Reading an antibody interface on muscle parvalbumin

The surface this antibody Fv covers on muscle parvalbumin, from a bony vertebrate, is made of two loops and their neighbouring helices. It is rich in aspartate and glutamate, with several lysines and a little exposed hydrophobic area.

Target sequence: AMTDVLSAEDIKKAVGAFSAAESFNYKKFFEMVGLKKKSPEDVKKVFHILDKDRSGFIEEEELKFVLKGFTPDGRDLSDKETKALLAAGDKDGDGKIGADEFATMVAES

Starting design: VH: QVQLVQSGAEVKKPGASVKVSCKAFGYTFTKYYIHWVRQAPGQGLEWVGWIIIRLDMTKYAQKFQGRVTMTRDTSISTAYMELSRLRSDDTAVYYCARSPKLSRGLDIWGQGTMVTVSS VL: DIQMTQSPSSVSASVGDRVTIACRASESIRKFLNWYQQRPGKAPQLLIYAASNLQSGVPSRFSGSGSGTDFTLTINSLQPEDFATYYCQQNRRGPHTFGGGTKLEIK

Modelled complex:
């Protein structure tokens, strides 16, 4: 579960900070949720939690629901927010974010 | 019934452009991805590119970059592929096909559109 | 680009035979490998996705195996409707390249 890696209080704070439509900023979100301070192993655990169908990639649909991946009451990202997030993480332009790309997003945020 | 229906055959001269349509039926168009794949007469399958329908984001094979444009109109559940500066070696059947995710297979194919480029 | 090499390019077989078709990738594609059947004059149809998962509606005589670079499609107890061309495709990374095809002909 996500709370095995990240604090429930940090999750609540981070998700709440971006509850307004069109407000999502992934760099600030990863910092607030405490992910920037985690080991590469813990970052991989978070990746695997977000990769719900275990395809090995986070794709458009998982990104749309990324806040729900951290807590069930998280809002959906808009299409604009989802597109920006995908573009930021999809280094190869293949429409998918792998574990290494996700780790890079976290490290560089 | 889930299906993709493509526009009819086209005959073009070198240097012209062609735009092929692909209309989706029987499913939620914006939840899926559309790929374009072509097949020259007597040859194998060649991937041209994809479009993420919801996001209007595209990826093209490098050999088509600069000549192909993939678009969609979600109000009529239709995807399009436009190929410009046509050459004789662009003669092929052009297929649209959908996938539920880019990491999954192409589960529904259109019937194909023959594009013939001749002088 | 990831190159996909199919072998054999053609095979002749009889109804009831077991046929195996190989597909090799130029680098690891893990399990991101799909198989398609194409009958003459028709669009391809998905048989197998993610190396070994049978697409809904595909007969159980079809199976796929492999991971990494080496993959196989197996048809057990060949039927008349199975005479077609078979293509593998990787979707690990774009461009989502296809193999050259294997034509399965009736003996």
């Amino acid at each position: 579960a996500m709370t095995d890696v990240l604090s429930a209080e940090d999750i609540k704070k981070a998700v709440g900070a971006f509850s307004a439509a069109e407000s999502f900023n992934y760099k600030k979100f990863f910092e607030m949720v405490g992910l920037k301070k985690k080991s590469p192993e813990d970052v991989k655990k978070v990746f695997h939690i977000l990769d719900k169908d275990r395809s090995g990639f986070i794709e458009e649909e998982e990104l749309k629901f990324v806040l729900k991946g951290f807590t069930p009451d998280g809002r959906d990202l808009s299409d604009k927010e989802t597109k920006a997030l995908l573009a930021a993480g999809d280094k190869d332009g293949d429409g998918k974010i792998g574990a290494d790309e996700f780790a890079t997003m976290v490290a560089e945020s | 019934q889930v299906q993709l229906v493509q526009s009819g055959a086209e005959v073009k001269k070198p240097g012209a452009s062609v735009k092929v349509s692909c209309k989706a039926f029987g499913y939620t168009f914006t939840k899926y991805y559309i790929h374009w794949v072509r097949q020259a007469p007597g040859q194998g399958l060649e991937w041209v590119g994809w479009i993420i329908i919801r996001l209007d984001m595209t990826k093209y094979a490098q050999k088509f970059q600069g000549r192909v444009t993939m678009t969609r109109d979600t109000s009529i559940s239709t995807a399009y592929m436009e190929l410009s500066r046509l050459r004789s070696d662009d003669t092929a059947v052009y297929y649209c096909a959908r996938s539920p995710k880019l990491s999954r297979g192409l589960d529904i194919w259109g019937q194909g559109t023959m594009v013939t480029v001749s002088s | 680009d990831i190159q996909m090499t199919q072998s054999p390019s053609s095979v002749s077989a009889s109804v009831g035979d077991r046929v195996t078709i190989a597909c090799r990738a130029s680098e690891s594609i893990r399990k991101f490998l799909n198989w398609y059947q194409q009958r003459p004059g028709k669009a391809p149809q998905l048989l197998i996705y993610a190396a070994s998962n049978l697409q809904s509606g595909v007969p159980s005589r079809f199976s796929g195996s492999g991971s990494g670079t080496d993959f196989t499609l197996t048809i057990n107890s060949l039927q008349p409707e199975d005479f077609a061309t078979y293509y593998c495709q990787q979707n690990r990374r774009g461009p989502h390249t296809f193999g050259g095809g294997t034509k399965l002909e009736i003996k």

Every structure here is computed, and every verdict on binding comes from a predicted interface, not a measurement. Binder residues are marked HC (heavy chain) or LC (light chain), and unmarked residues belong to the target. Numbering runs sequentially along each chain.

At the start, HC CDR2 lies against helix residues E60, D79, T82, K83 and L86. HC CDR3 reaches the acidic group of D53, E59 and E62, while the LC meets loop residues S55, F57, D94 and K96. Each candidate is made from the best design so far and compared with it.

We begin with HC I52Q + HC M57G + HC S103E. The isoleucine rests on E60, the methionine covers K83 and L86, and the serine hydrogen-bonds to E59 through side chain and backbone. Predicted binding is reduced, and no reliable pose emerges. A glutamate beside E59 may be repelled, but the lost hydrophobic packing could matter as much.

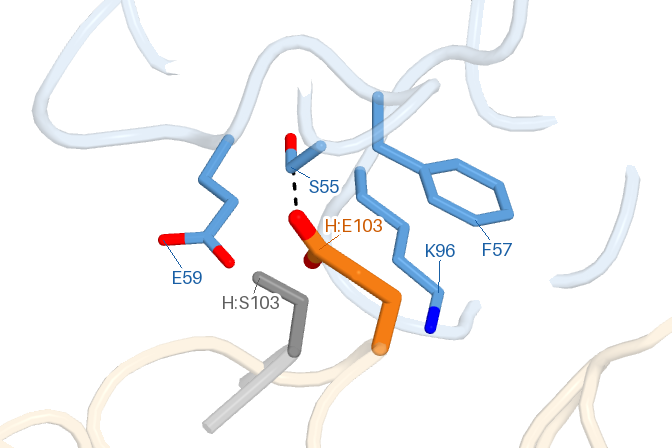
HC S103E near S55, F57, E59 and K96, with the old side chain gray, the new one orange and target residues blue. The close-ups each come from a single predicted structure, whose polar contacts are dashed; only those that persist from model to model count as bonds in the text.

LC G94N replaces a CDR3 glycine whose backbone hydrogen-bonds to target D94. The candidate ranks worse. Its placement is uncertain, so we can only suspect that asparagine fits this close approach poorly.

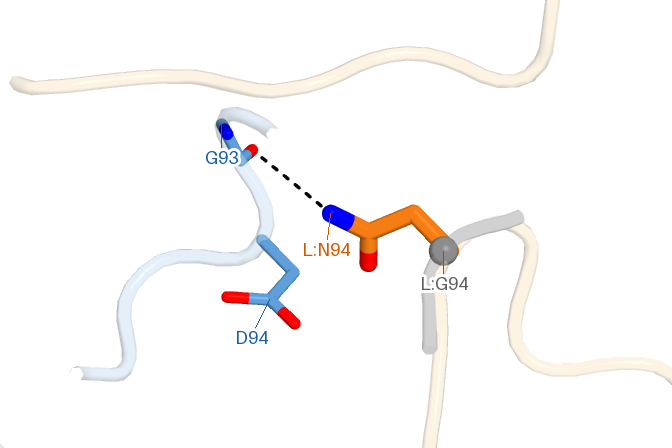
LC G94N beside target G93 and D94.

Next comes HC R54D + HC L102V + LC G94Y. The arginine forms a salt bridge with E60, the leucine touches G95 and K96 and bonds to E59 through its backbone, and the glycine bonds to D94. The predicted effect is negative, with no dependable structure. Putting an acid near E60 and D79 is one plausible cause among several.

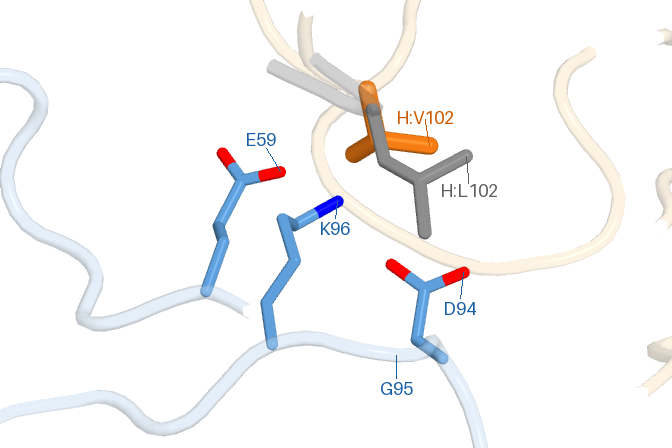
HC L102V laid onto the earlier design's pose, with E59, D94, G95 and K96.

HC L102G, on its own, removes the side chain lying against G95 and K96. Predicted binding is reduced. The pose is unresolved, but glycine probably gives up packing and makes the loop that holds E59 more flexible.

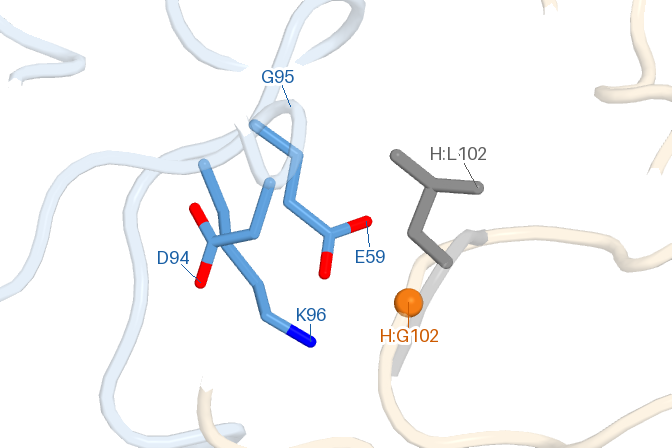
HC L102G with E59, D94, G95 and K96.

HC Y33K + HC M57Q + HC L102K changes a CDR1 tyrosine that grazes E59 and E60, the methionine on K83 and L86, and the same leucine. This combination ranks worse and cannot be placed with confidence. Polar replacements for two hydrophobic residues near target lysines may be responsible, though no mutation can be judged separately.

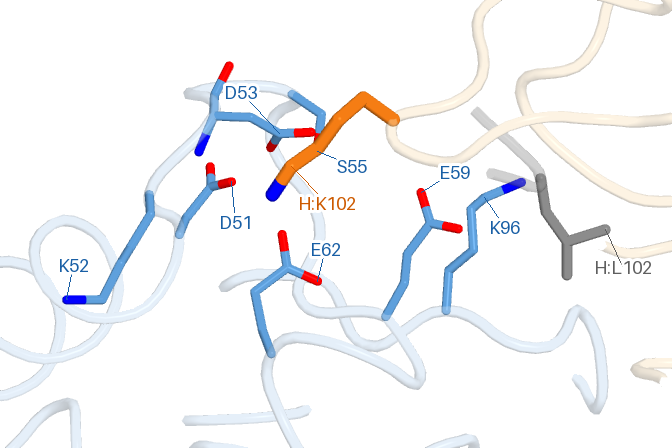
HC L102K laid onto the earlier design's pose, near D53, E59, E62 and K96.

HC K101H alters the CDR3 lysine that makes salt bridges with D53 and E62. The predicted effect is negative. There is no trustworthy pose, but histidine is shorter and mostly neutral, so it is unlikely to keep those pairings.

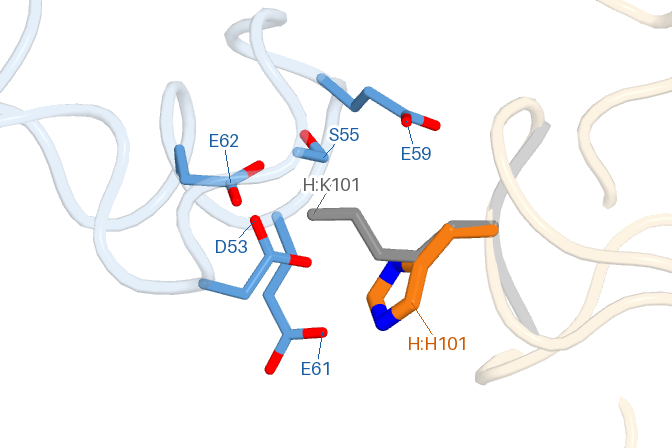
HC K101H laid onto the earlier design's pose, near D53, E59 and E62.

With HC L102D, an acid replaces the leucine on G95 and K96. The candidate ranks worse, leaving the geometry in doubt. Although K96 is close, so are E59 and D94, and the site seems to prefer nonpolar packing to another carboxylate.

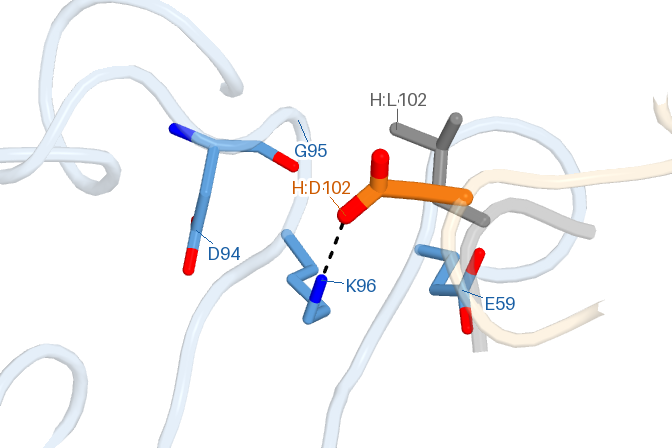
HC L102D among E59, D94, G95 and K96.

Consider HC Y33L + HC L55H + LC N91W. The tyrosine brushes E59 and E60, the leucine sits among E60, D79, T82 and K83, and the asparagine backbone bonds to K96. Predicted binding is reduced. Without a credible pose, disturbed helix packing and crowding by tryptophan both remain possible.

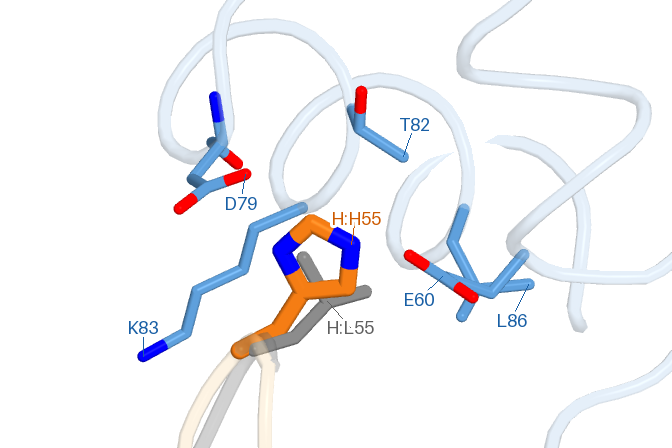
HC L55H laid onto the earlier design's pose, with E60, D79, T82, K83 and L86.

LC F32S exchanges a CDR1 ring that lies against S55 and F57 for a small polar group. Predicted binding is improved, and the mutation is carried forward. The serine hardly reaches F57, so its contacts do not explain the gain. Perhaps removing the ring lets neighbouring loops settle.

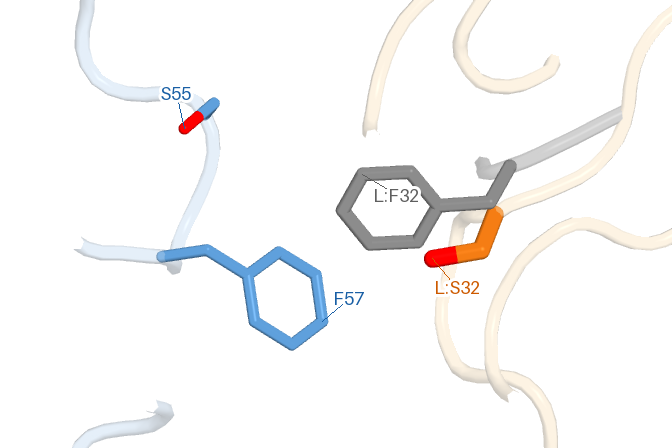
LC F32S beside S55 and F57.

HC S103I replaces a serine that now touches F57 and K96 as well as bonding to E59. The candidate ranks better and becomes the best design so far. Isoleucine keeps the backbone bond to E59 and packs against S55 and K96. Elsewhere, HC Y33 gains a hydrogen bond to E59 and HC K59 a salt bridge with D94, while LC N91 and LC H96 lose their bonds to K96 and D94. Hydrophobic bulk appears more useful here than the hydroxyl.

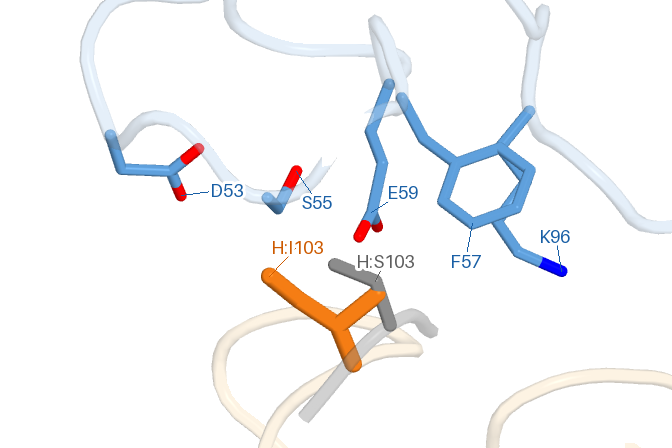
HC S103I with D53, S55, F57, E59 and K96.

HC I52R puts a long, charged side chain where isoleucine rests on E60. Predicted binding is sharply reduced, and the model finds no firm pose. Opposite charges help only if they fit, and arginine may be too large for this spot.

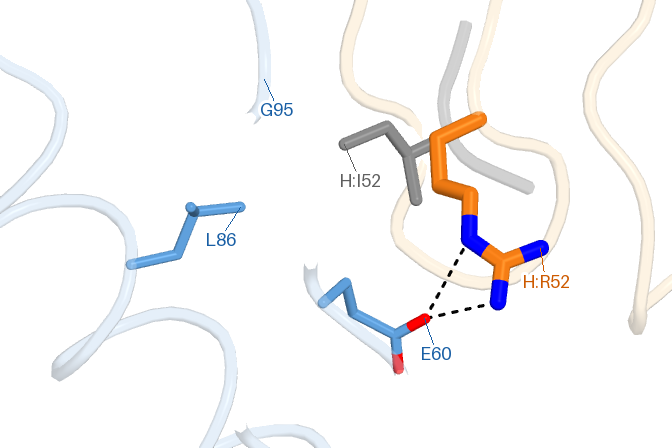
HC I52R near E60, L86 and G95.

In HC Y33K + LC R92L + LC G94S, the outgoing tyrosine bonds to E59, the arginine lies on F57 with its backbone bonded to K96, and the glycine backbone bonds to D94. The predicted effect is strongly positive, and all three mutations are kept. HC K33 forms a salt bridge with E60, LC L92 preserves the arginine's contacts without its charge, and LC S94 adds a side-chain hydrogen bond to D94. HC K101 also gains a bond to S55, although salt bridges from HC R54 to D79 and HC K59 to D94 disappear.

Each mutation plausibly contributes, but none is isolated. Notice that HC Y33K also belongs to an earlier combination that ranks worse: a group's result is not a verdict on each member.

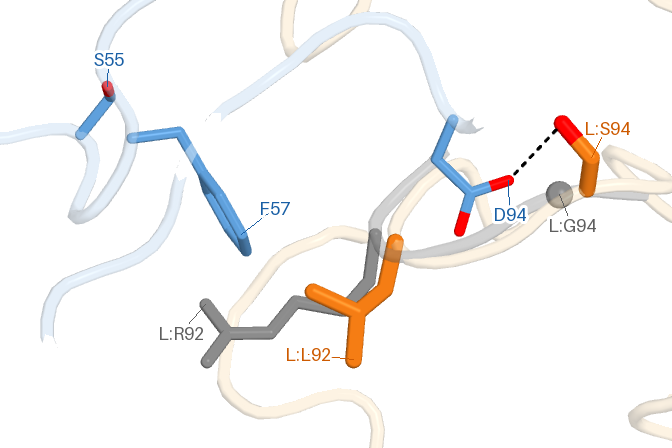
LC R92L and LC G94S with target S55, F57 and D94.

HC K101Y replaces the lysine that pairs with D53 and E62 and now bonds to S55. It ranks far worse, with no reliable placement. As with histidine, the likely problem is the loss of positive charge within an acidic cluster.

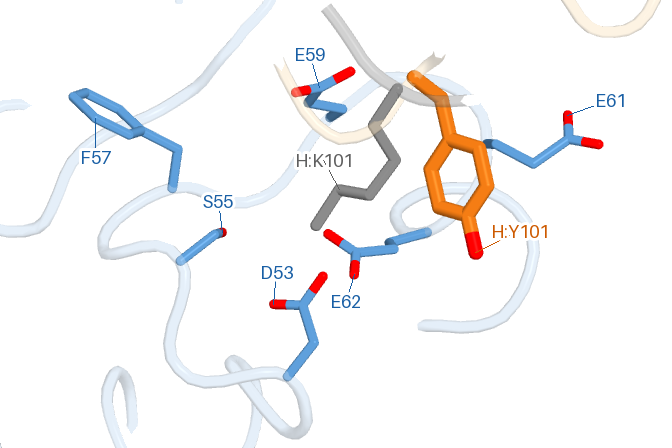
HC K101Y near D53, S55, E59 and E62.

HC I103Y enlarges the residue that currently lies on F57 and holds E59 through its backbone. Predicted binding is greatly reduced. Tyrosine keeps the backbone bond but packs against D53 and S55, while HC K101 loses its packing on D53 and its bond to S55. The ring seems to intrude on the lysine's space.

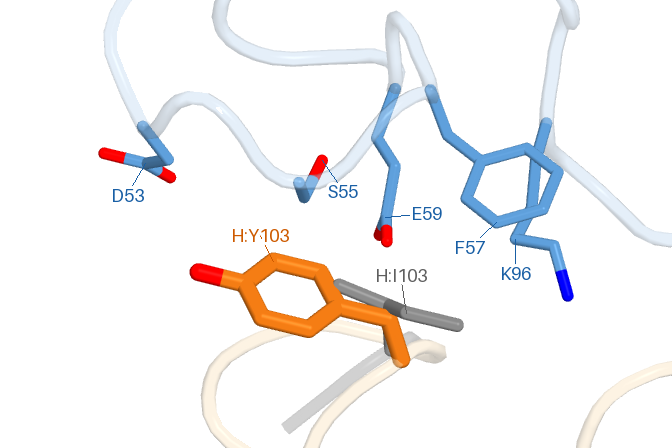
HC I103Y with D53, S55, F57, E59 and K96.

HC M57R + HC K101R + HC L102F changes the methionine on K83 and L86, the lysine between D53 and E62, and the leucine now against E59 and G95. The candidate ranks worse. HC R101 retains the salt bridges, HC R57 gains one with D90, and HC F102 keeps the leucine's contacts. However, HC I103 loses F57 and its backbone bond to E59, suggesting that the larger residues displace CDR3.

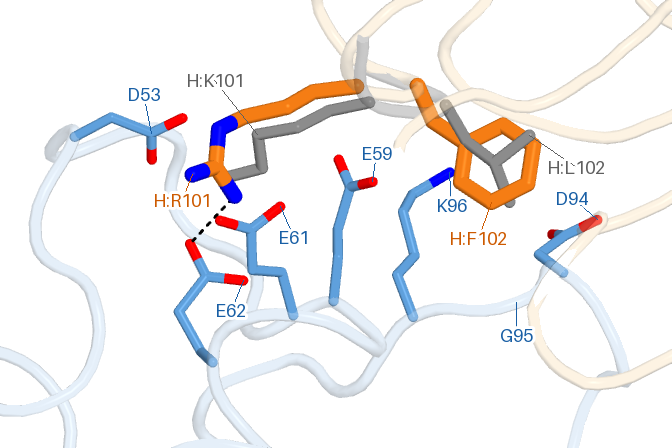
HC K101R and HC L102F near D53, E59, E62 and G95.

Now take HC I103K + LC R93N + LC S94K. The isoleucine contacts F57 and E59, the arginine only skims D94, and the serine hydrogen-bonds to D94. The predicted effect is strongly negative, and the pose is uncertain. Long lysines may spoil close-fitting contacts even on an acidic surface.

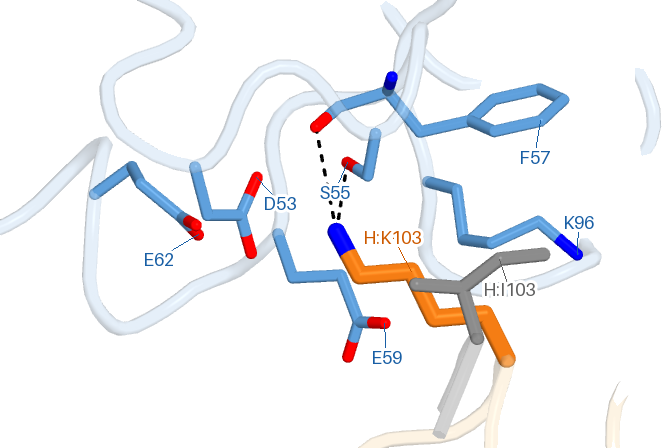
HC I103K near D53, F57, E59 and K96.

HC L55Y + HC D56E + HC I103L changes the leucine among the helices, an aspartate at the edge of K83, and the isoleucine on F57. It ranks far worse. HC Y55 and HC L103 keep their predecessors' contacts, while HC E56 makes no lasting one. Both HC K33 and HC I52 lose packing against E60, which hints at a shifted fit but hardly explains so large a drop.

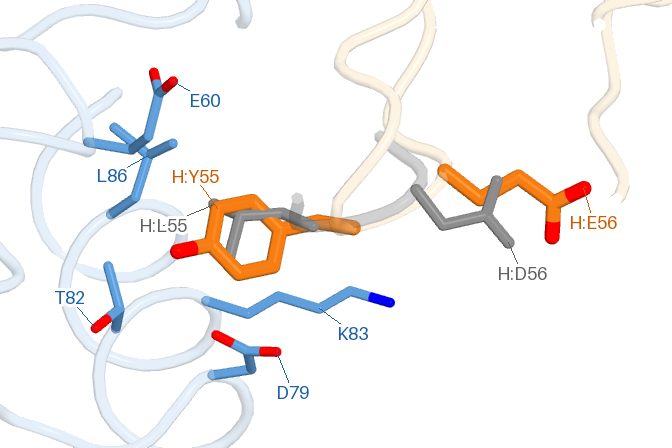
HC L55Y and HC D56E with E60, D79, T82, K83 and L86.

HC L55V shortens the leucine that touches E60, D79, T82 and K83. Predicted binding is essentially unchanged, so leucine stays. Valine keeps T82, K83 and the backbone bond to K83, and HC R54 gains packing on E60 and a salt bridge with E61, possibly offsetting the shorter reach.

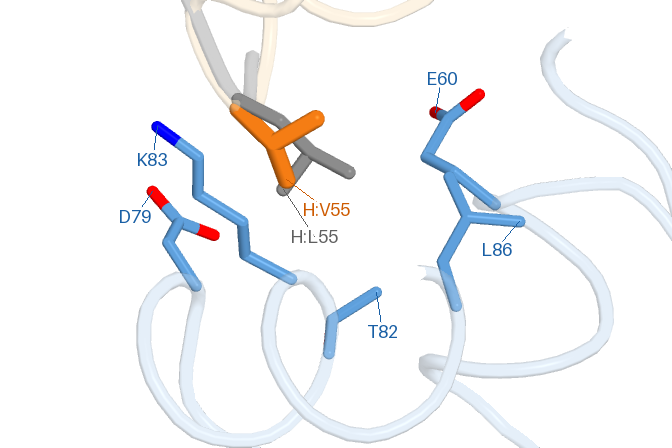
HC L55V with E60, D79, T82, K83 and L86.

The best design overall carries HC Y33K + HC S103I + LC F32S + LC R92L + LC G94S. It ranks far better than the start, and its interface is predicted with confidence.

Its sequence is: VH: QVQLVQSGAEVKKPGASVKVSCKAFGYTFTKYKIHWVRQAPGQGLEWVGWIIIRLDMTKYAQKFQGRVTMTRDTSISTAYMELSRLRSDDTAVYYCARSPKLIRGLDIWGQGTMVTVSS VL: DIQMTQSPSSVSASVGDRVTIACRASESIRKSLNWYQQRPGKAPQLLIYAASNLQSGVPSRFSGSGSGTDFTLTINSLQPEDFATYYCQQNLRSPHTFGGGTKLEIK

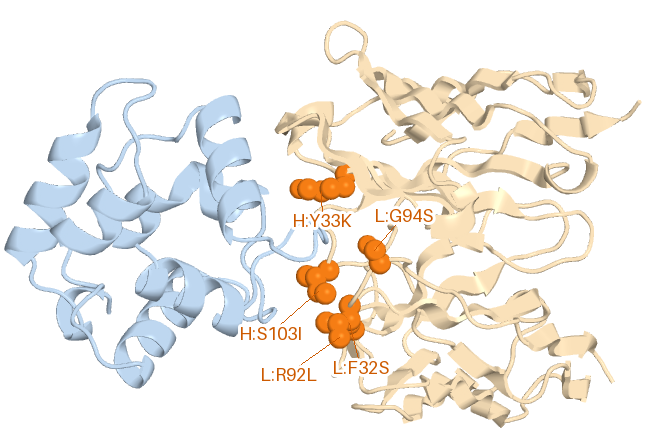
The whole final complex, with the target pale blue, the binder pale orange and side chains that differ from the start as orange spheres.

For this target, the predictions favor precisely placed positive charge. The clearest case is lysine at HC 101 against D53 and E62, while HC K33 and HC R54 pair with E60 in the best model. Around these they favor medium-sized hydrophobic residues: leucine at HC 102 and isoleucine at HC 103, whose backbones hold E59, and isoleucine at HC 52, leucine or valine at HC 55 and methionine at HC 57 against the helices. They prefer a small residue at LC 32 and, on evidence from a combination, leucine at LC 92 on F57 and serine at LC 94 on D94.

The changes to avoid are rings in place of the HC 101 lysine, glycine or aspartate at HC 102, tyrosine at HC 103, arginine at HC 52 and asparagine at LC 94. Even on this acidic surface, added positive charge appears to help predicted binding only where the side chain also fits.